The target is a short-chain dehydrogenase/reductase (SDR) from the Terrabacteria group.

Target sequence: MGKLVVLITGVLGGIGRATAELFQKNGWYVIGVDLGEVTTPLTEVDLLIRADVSDALAWGNIAHQLSGKVENIVAMVNNAAIQVCKPLVETTPEEWDRVMAVNLRSVYLGVRQLYPLMKSQGGVIVNVSSVHEIATCRLSTE

Starting minibinder: MTPEEKPAELRPIMALLMRRLSRESERERKALGSNEKTTFEFIPKGKKDKVATYEVKSTTPPIN

A model of the two together, with the target as the first chain:
Amino acid sequence: MGKLVVLITGVLGGIGRATAELFQKNGWYVIGVDLGEVTTPLTEVDLLIRADVSDALAWGNIAHQLSGKVENIVAMVNNAAIQVCKPLVETTPEEWDRVMAVNLRSVYLGVRQLYPLMKSQGGVIVNVSSVHEIATCRLSTE
Amino acid sequence: MTPEEKPAELRPIMALLMRRLSRESERERKALGSNEKTTFEFIPKGKKDKVATYEVKSTTPPIN
């Protein structure tokens, strides 16, 4: 397989799917990571890995799985995010901790684990989380 | 910000990504009653072993 490889977290969300489609249309092999269930095949994703990006063990498993399938990851798009769009005084510590784990800690965990697959050829890491705060706040009461 | 600090194969894709993010964000804001346009820029955060890290930042104030 001669395609450049991109890994996109939060791939089932709107921005994630649009990003996957863009890369695939430009000839890239697209690895998607998301926790959600998929009942219909995603045509814009070549390999879908179901994982909680806030879980360090999950990243270890991802790295092991990819080491047998790809030699290099050229782009990593950290797009996974959740939001609690309500007043601070109504946000529980548990909700706040979950947001931080998914939106921030997951970037550290993923980069730490996948960096060996990126360093030999180089590449780009793109962190998209701040866009989600702007684009999805009013819709993310879920 | 320019894509020149990225691998040459990534430069065109990054430009397209920024335009796609802008369109998706604009649709979201219009659904919430705003006509403000949102632009995005890549903010360099460092480079190590030929791996460049960027954060995507908006240049439009949040709705709220």

All structures and binding changes here are computed predictions, not laboratory measurements.

If we swap in L10V, does the binder hold the target any differently?

Result: Yes, it is predicted to hold far better, and this mutant becomes the incumbent, the design we build on. In the binder's helix, leucine and valine both rest against target Trp28 and Val124, so the contacts leave the gain unexplained.

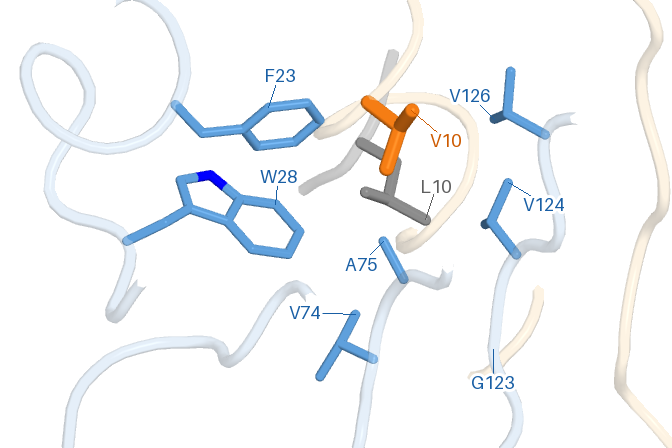
L10V, with the old side chain gray, the new one orange, and target residues, including Trp28 and Val124, blue. Dashes in these pictures mark polar contacts in a single prediction; the text follows the consensus of the predictions, so the two can differ.

What is the net effect of K50G/V56F?

Result: A predicted gain, so both mutations stay. Loop position 50 keeps its backbone hydrogen bond to target Gly123, while strand position 56 still pairs with target Asn127 and Ser129 and touches Val128. Binder Ser58 and Thr60 add backbone bonds to target Val131. The longer strand pairing may help, though neither mutation can be credited alone.

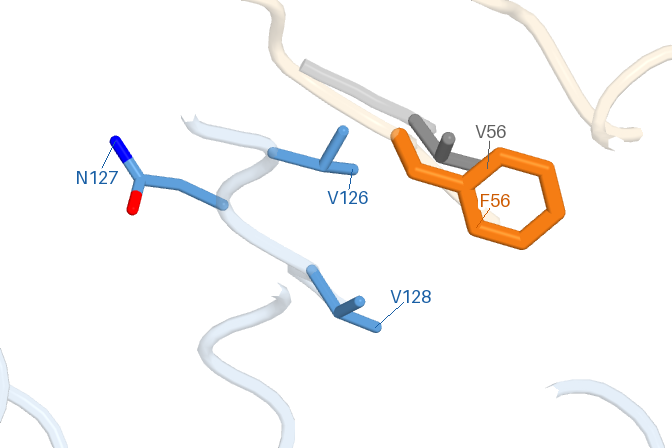
V56F beside target Val126, Asn127 and Val128.

What happens if we go with L21M/S58Q?

Result: Predicted binding weakens, and the incumbent stands. Helix position 21 touches target Ile15 either way. Binder Gln58 keeps its backbone pairing but trades serine's other hydrogen bonds for contact with target Ser130. Binder Thr60 lets go of target Val131 and His132, suggesting a loosened strand end.

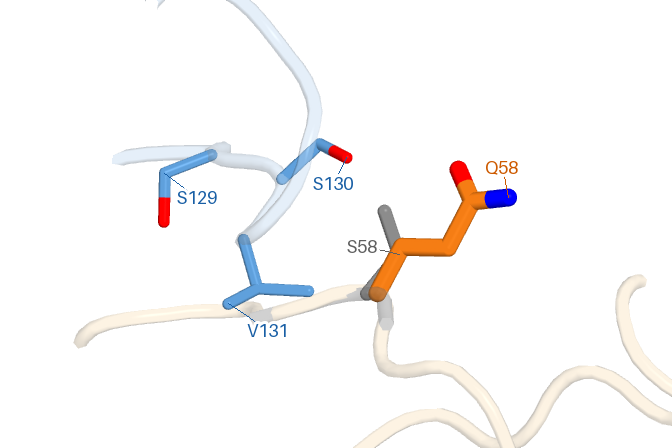
S58Q with target Ser129, Ser130 and Val131.

Should we expect I13N/Y54R to leave binding intact, or change it?

Result: Predicted binding changes greatly for the worse, so neither is kept. Binder Ile13 nestles among target Leu22, Phe23, Asn26 and Trp28, where polar asparagine finds no lasting contact. On the binder's strand, Arg54 preserves the backbone bonds but loses tyrosine's contact with target Val124. The binder also shifts, and lost hydrophobic packing at either site could be responsible.

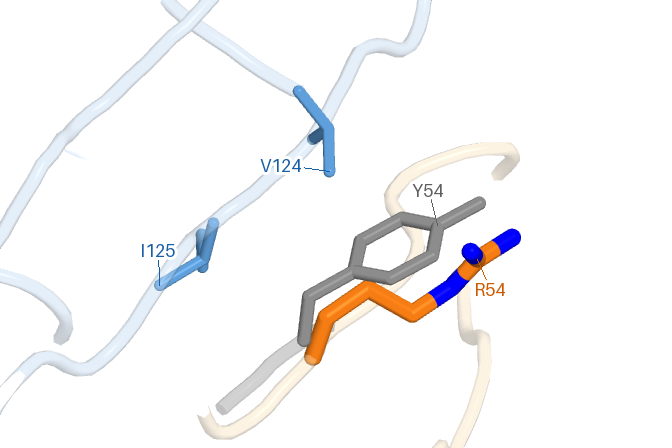
Y54R near target Val124 and Ile125.

Does V10Y reduce affinity?

Result: No, predicted affinity seems steady, and we keep valine. Tyrosine adds target Val74 and Gly123 to this position's partners, but the binder repositions and its Met1, Pro3 and Lys6 lose contacts. Gains and losses may cancel.

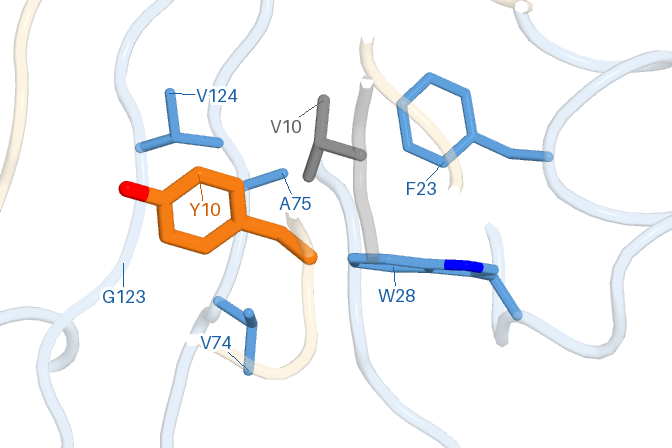
V10Y among target Trp28, Val74, Gly123 and Val124.

Is the G50N/S58I/P61R mutant a stronger binder?

Result: Yes, it is modelled as stronger and becomes the incumbent. Binder Asn50 and Ile58 retain their backbone pairing, with isoleucine lying against target Ser130 instead of hydrogen bonding to it. Binder Arg61 meets target Glu133, which proline only grazed, and binder Pro62 gains target Ile134. A positive charge beside glutamate plausibly helps, but its share is not isolated.

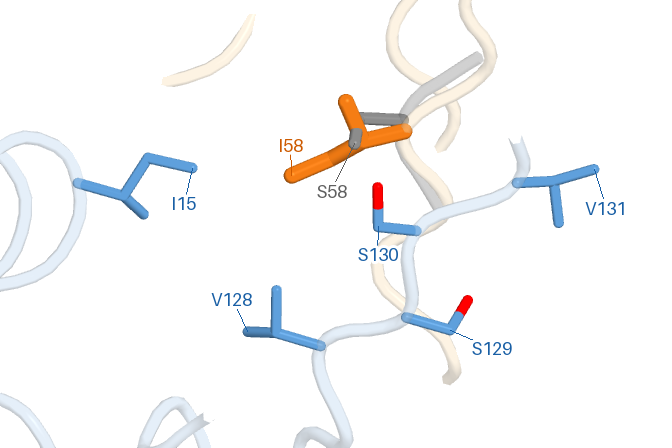
S58I with target Ile15 and Val128 through Val131.

If we swap in D49L/T60S, does the grip change?

Result: Not really; the prediction is much the same, and neither is adopted. Binder Leu49 still touches target Tyr115, now hydrogen bonding through backbone. Binder Ser60 keeps threonine's bonds to target Val131 and Glu133, which need only main-chain atoms.

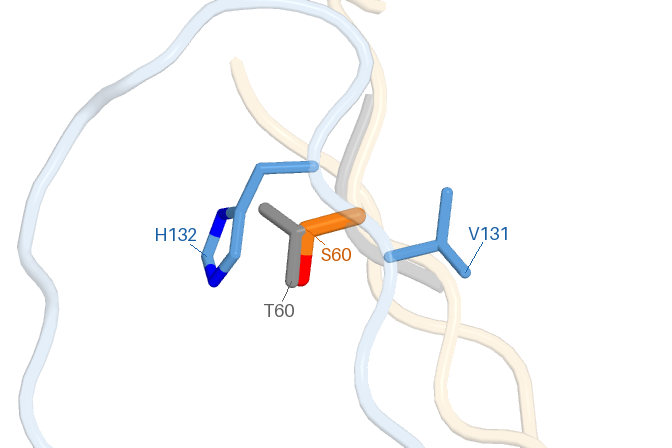
T60S beside target Val131 and His132.

What is the net effect of E9M/I13W/L17S?

Result: A large predicted loss, so the incumbent remains. Along the binder's helix, Met9 still touches target Leu4, but bulky Trp13 loses target Leu22, and small, polar Ser17 scarcely reaches target Ala18, Thr19 and Leu22, which leucine covered. Uncovering this largely nonpolar patch is a likely cause.

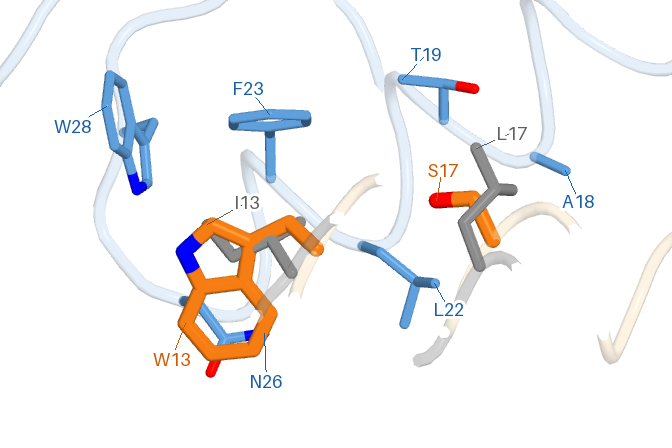
I13W/L17S facing target Ala18, Thr19, Leu22, Phe23, Asn26 and Trp28.

What happens to binding with F42L/F56L?

Result: It is predicted to be roughly unchanged, and both phenylalanines stay. On the binder's first strand, Leu42 nearly loses target Val126, but binder Met14 picks it up, perhaps compensating. Binder Leu56 reaches target Val128 as the ring did.

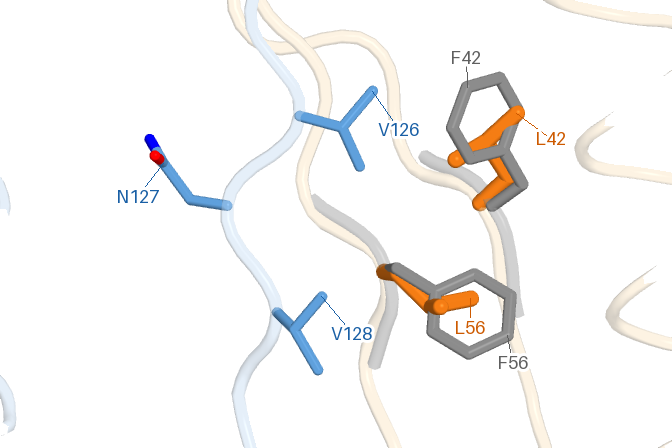
F42L/F56L near target Val126, Asn127 and Val128.

Should F42L/E55L/F56L leave binding intact, or change it?

Result: Computed binding stays intact, and the incumbent holds. The additional mutation, E55L, exchanges a hydrogen bond to target Ser129 for contact with Asn127. Comparison with the previous mutant suggests that this bond is replaceable.

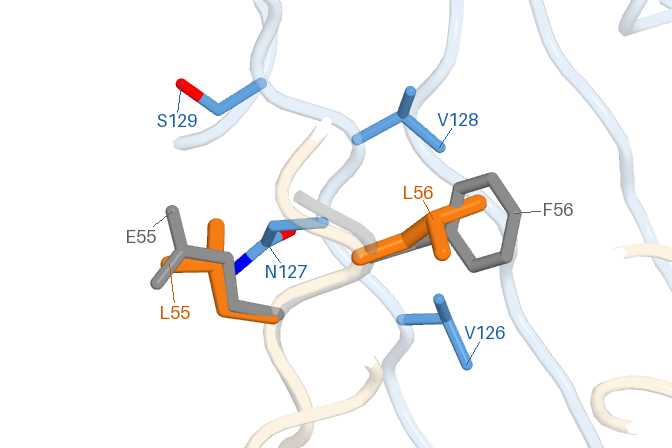
E55L/F56L along target Val126 through Ser129.

Does L21Y/P62Y reduce affinity?

Result: Yes, predicted affinity falls, and we drop both. Binder Tyr21 fits closer to target Ile15 and Ala18 than leucine and hydrogen bonds to the target backbone at Gly14 and Ile15. However, binder Tyr62 largely gives up proline's contact with target Ile134, and binder Glu36 loses its bond to target His132. Those losses may outweigh the additions.

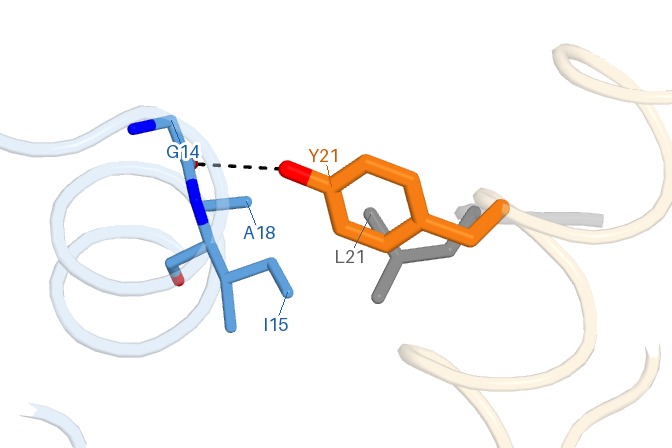
L21Y beside target Gly14, Ile15 and Ala18.

Is the P7E/P12R mutant a stronger binder?

Result: Yes, it is predicted to be stronger and takes over as incumbent. Binder Glu7 still touches target Val124, while binder Arg12 hydrogen bonds to target Asn26, where proline had no stable partner. Removing prolines may also steady the helix, since proline cannot donate a backbone hydrogen bond.

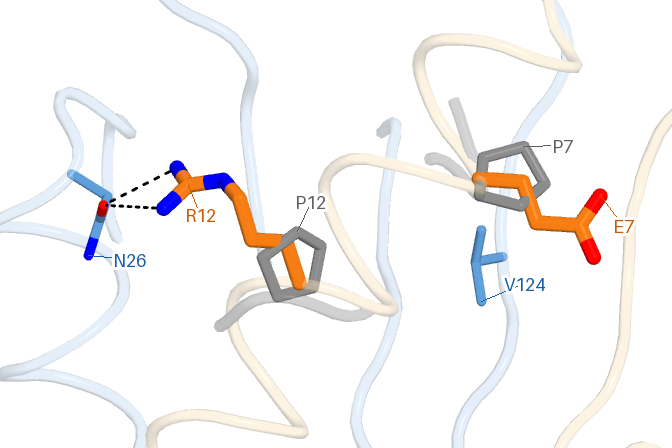
P7E/P12R with target Asn26 and Val124.

If we swap in R12K/D49P/Y54Q, does the binder hold on differently?

Result: Yes, its modelled hold is far weaker, so none is kept. Binder Lys12 and Pro49 lose the hydrogen bonds to target Asn26 and Tyr115, respectively, and binder Lys48 also releases Tyr115. Binder Gln54 keeps tyrosine's partners but offers target Val124 a less hydrophobic surface. Any of these could contribute.

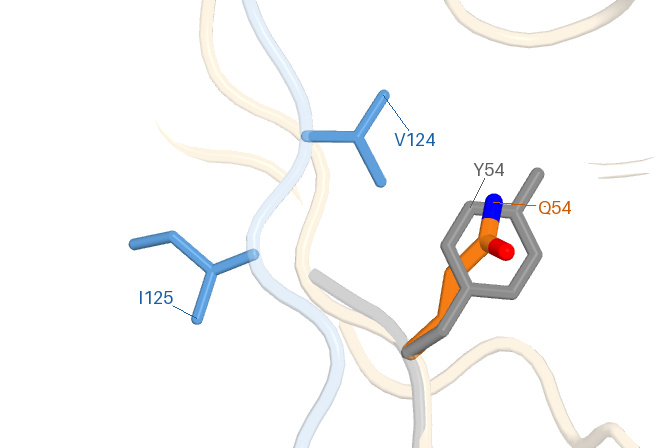
Y54Q near target Val124 and Ile125.

What is the net effect of K6L/E9P/F56L?

Result: A predicted loss, leaving the incumbent in place. Binder Leu6 gains packing but forfeits lysine's hydrogen bond to the backbone of target Gln121, and binder Pro9 slips away from target Trp28. Since F56L was tolerated in earlier mutants, suspicion falls on the helix mutations, including a proline that may distort it.

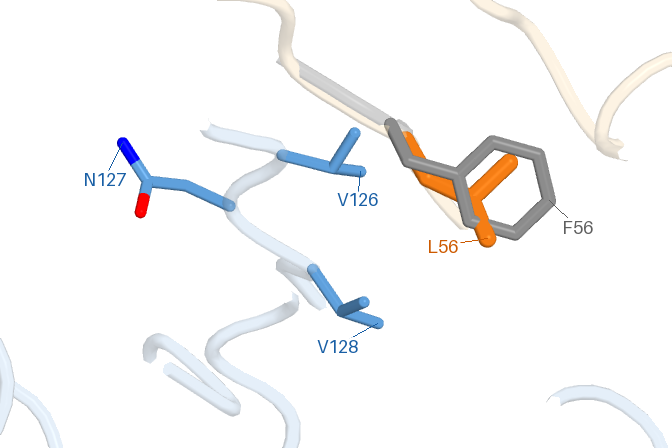
F56L beside target Val126, Asn127 and Val128.

What happens if we go with L16E/V51I?

Result: Little changes in predicted binding, and neither is carried forward. On the binder's helix, Glu16 rests on target Leu22, which leucine only brushed. On its strand, Ile51 loses target Lys119 but preserves valine's hydrophobic contacts with Tyr115, Met118 and Ile125.

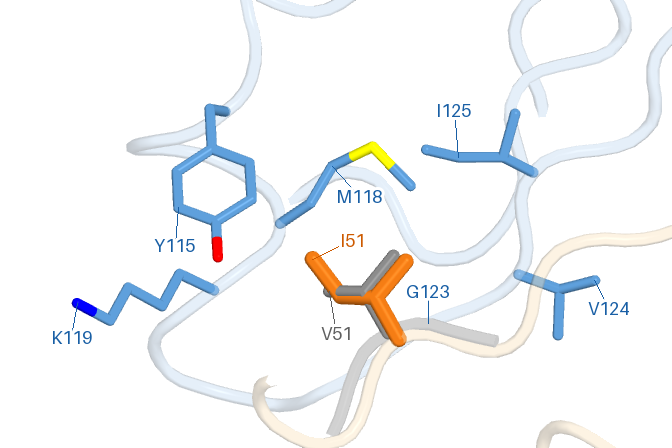
V51I among target Tyr115, Met118, Lys119 and Ile125.

Should we expect E9A/L16S to preserve binding, or change it?

Result: Predicted binding is preserved, and the incumbent stays. Binder Ala9 hardly reaches target Trp28, position 16 remains marginal, and binder Arg12 and Pro62 lose their links to target Asn26 and Ile134. None of these contacts appears essential.

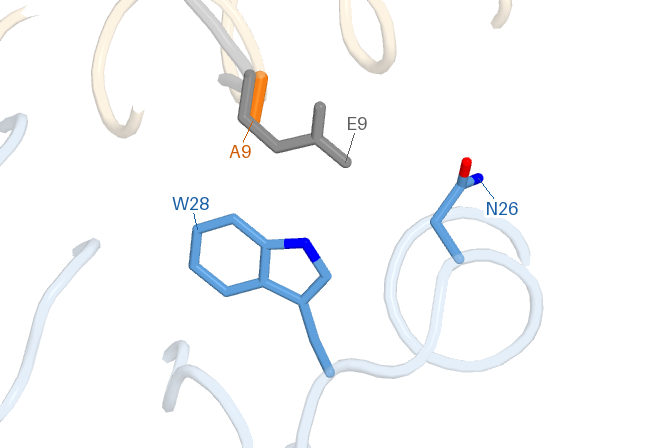
E9A near target Asn26 and Trp28.

Does V10M/M14Q/D49A reduce affinity?

Result: Yes, computed affinity decreases, and the mutant is set aside. Binder Met10 additionally reaches target Phe23 and Ala75, but polar Gln14 loses Phe23, and Ala49 lacks aspartate's bond to target Tyr115. Binder Ile13 also loses target Leu22 and Trp28, suggesting a less well seated helix.

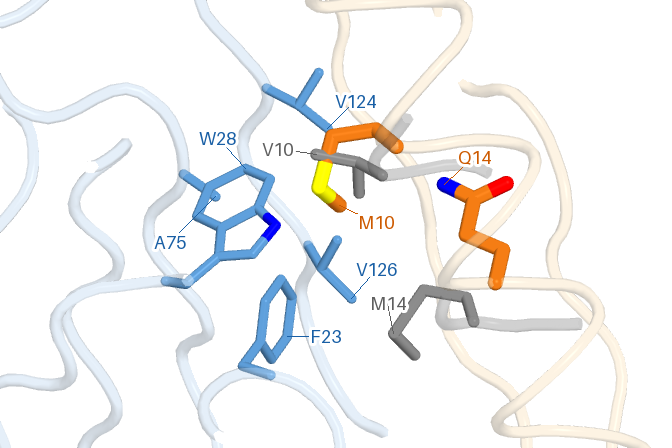
V10M/M14Q with target Phe23, Trp28, Ala75 and Val124.

The best design overall is the incumbent established by P7E/P12R. It differs from the start by P7E/L10V/P12R/K50N/V56F/S58I/P61R and is predicted to bind far better.

Final sequence: MTPEEKEAEVRRIMALLMRRLSRESERERKALGSNEKTTFEFIPKGKKDNVATYEFKITTRPIN

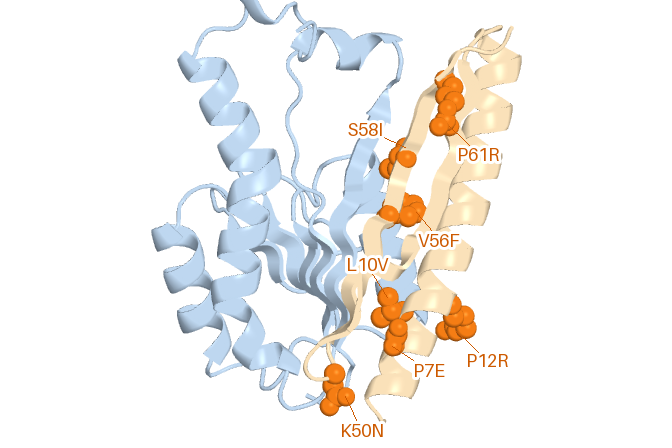
The final complex, with the target pale blue, the binder pale orange, and side chains that differ from the start as orange spheres.

So what does this target want? The predictions favor a binder helix with hydrophobic Ile13, Met14 and Leu17 against the target surface around Leu22, Phe23 and Trp28. At binder position 10 they strongly prefer valine to leucine, with tyrosine about as good as valine, and they favor Glu7 and Arg12 together over prolines.

They also favor a binder strand paired by its backbone along target Gly123 to Glu133, with nonpolar side chains at 51, 56 and 58, tyrosine at 54, and arginine at 61 forming a salt bridge to Glu133. The preceding binder loop is best kept hydrogen bonded to target Tyr115, while binder positions 16, 55 and 60 look more forgiving.

The predictions argue against polar replacements at binder positions 13, 14, 17 and 54, tryptophan at 13, and proline at 9 or 49, though each warning rests on mutations made in combination.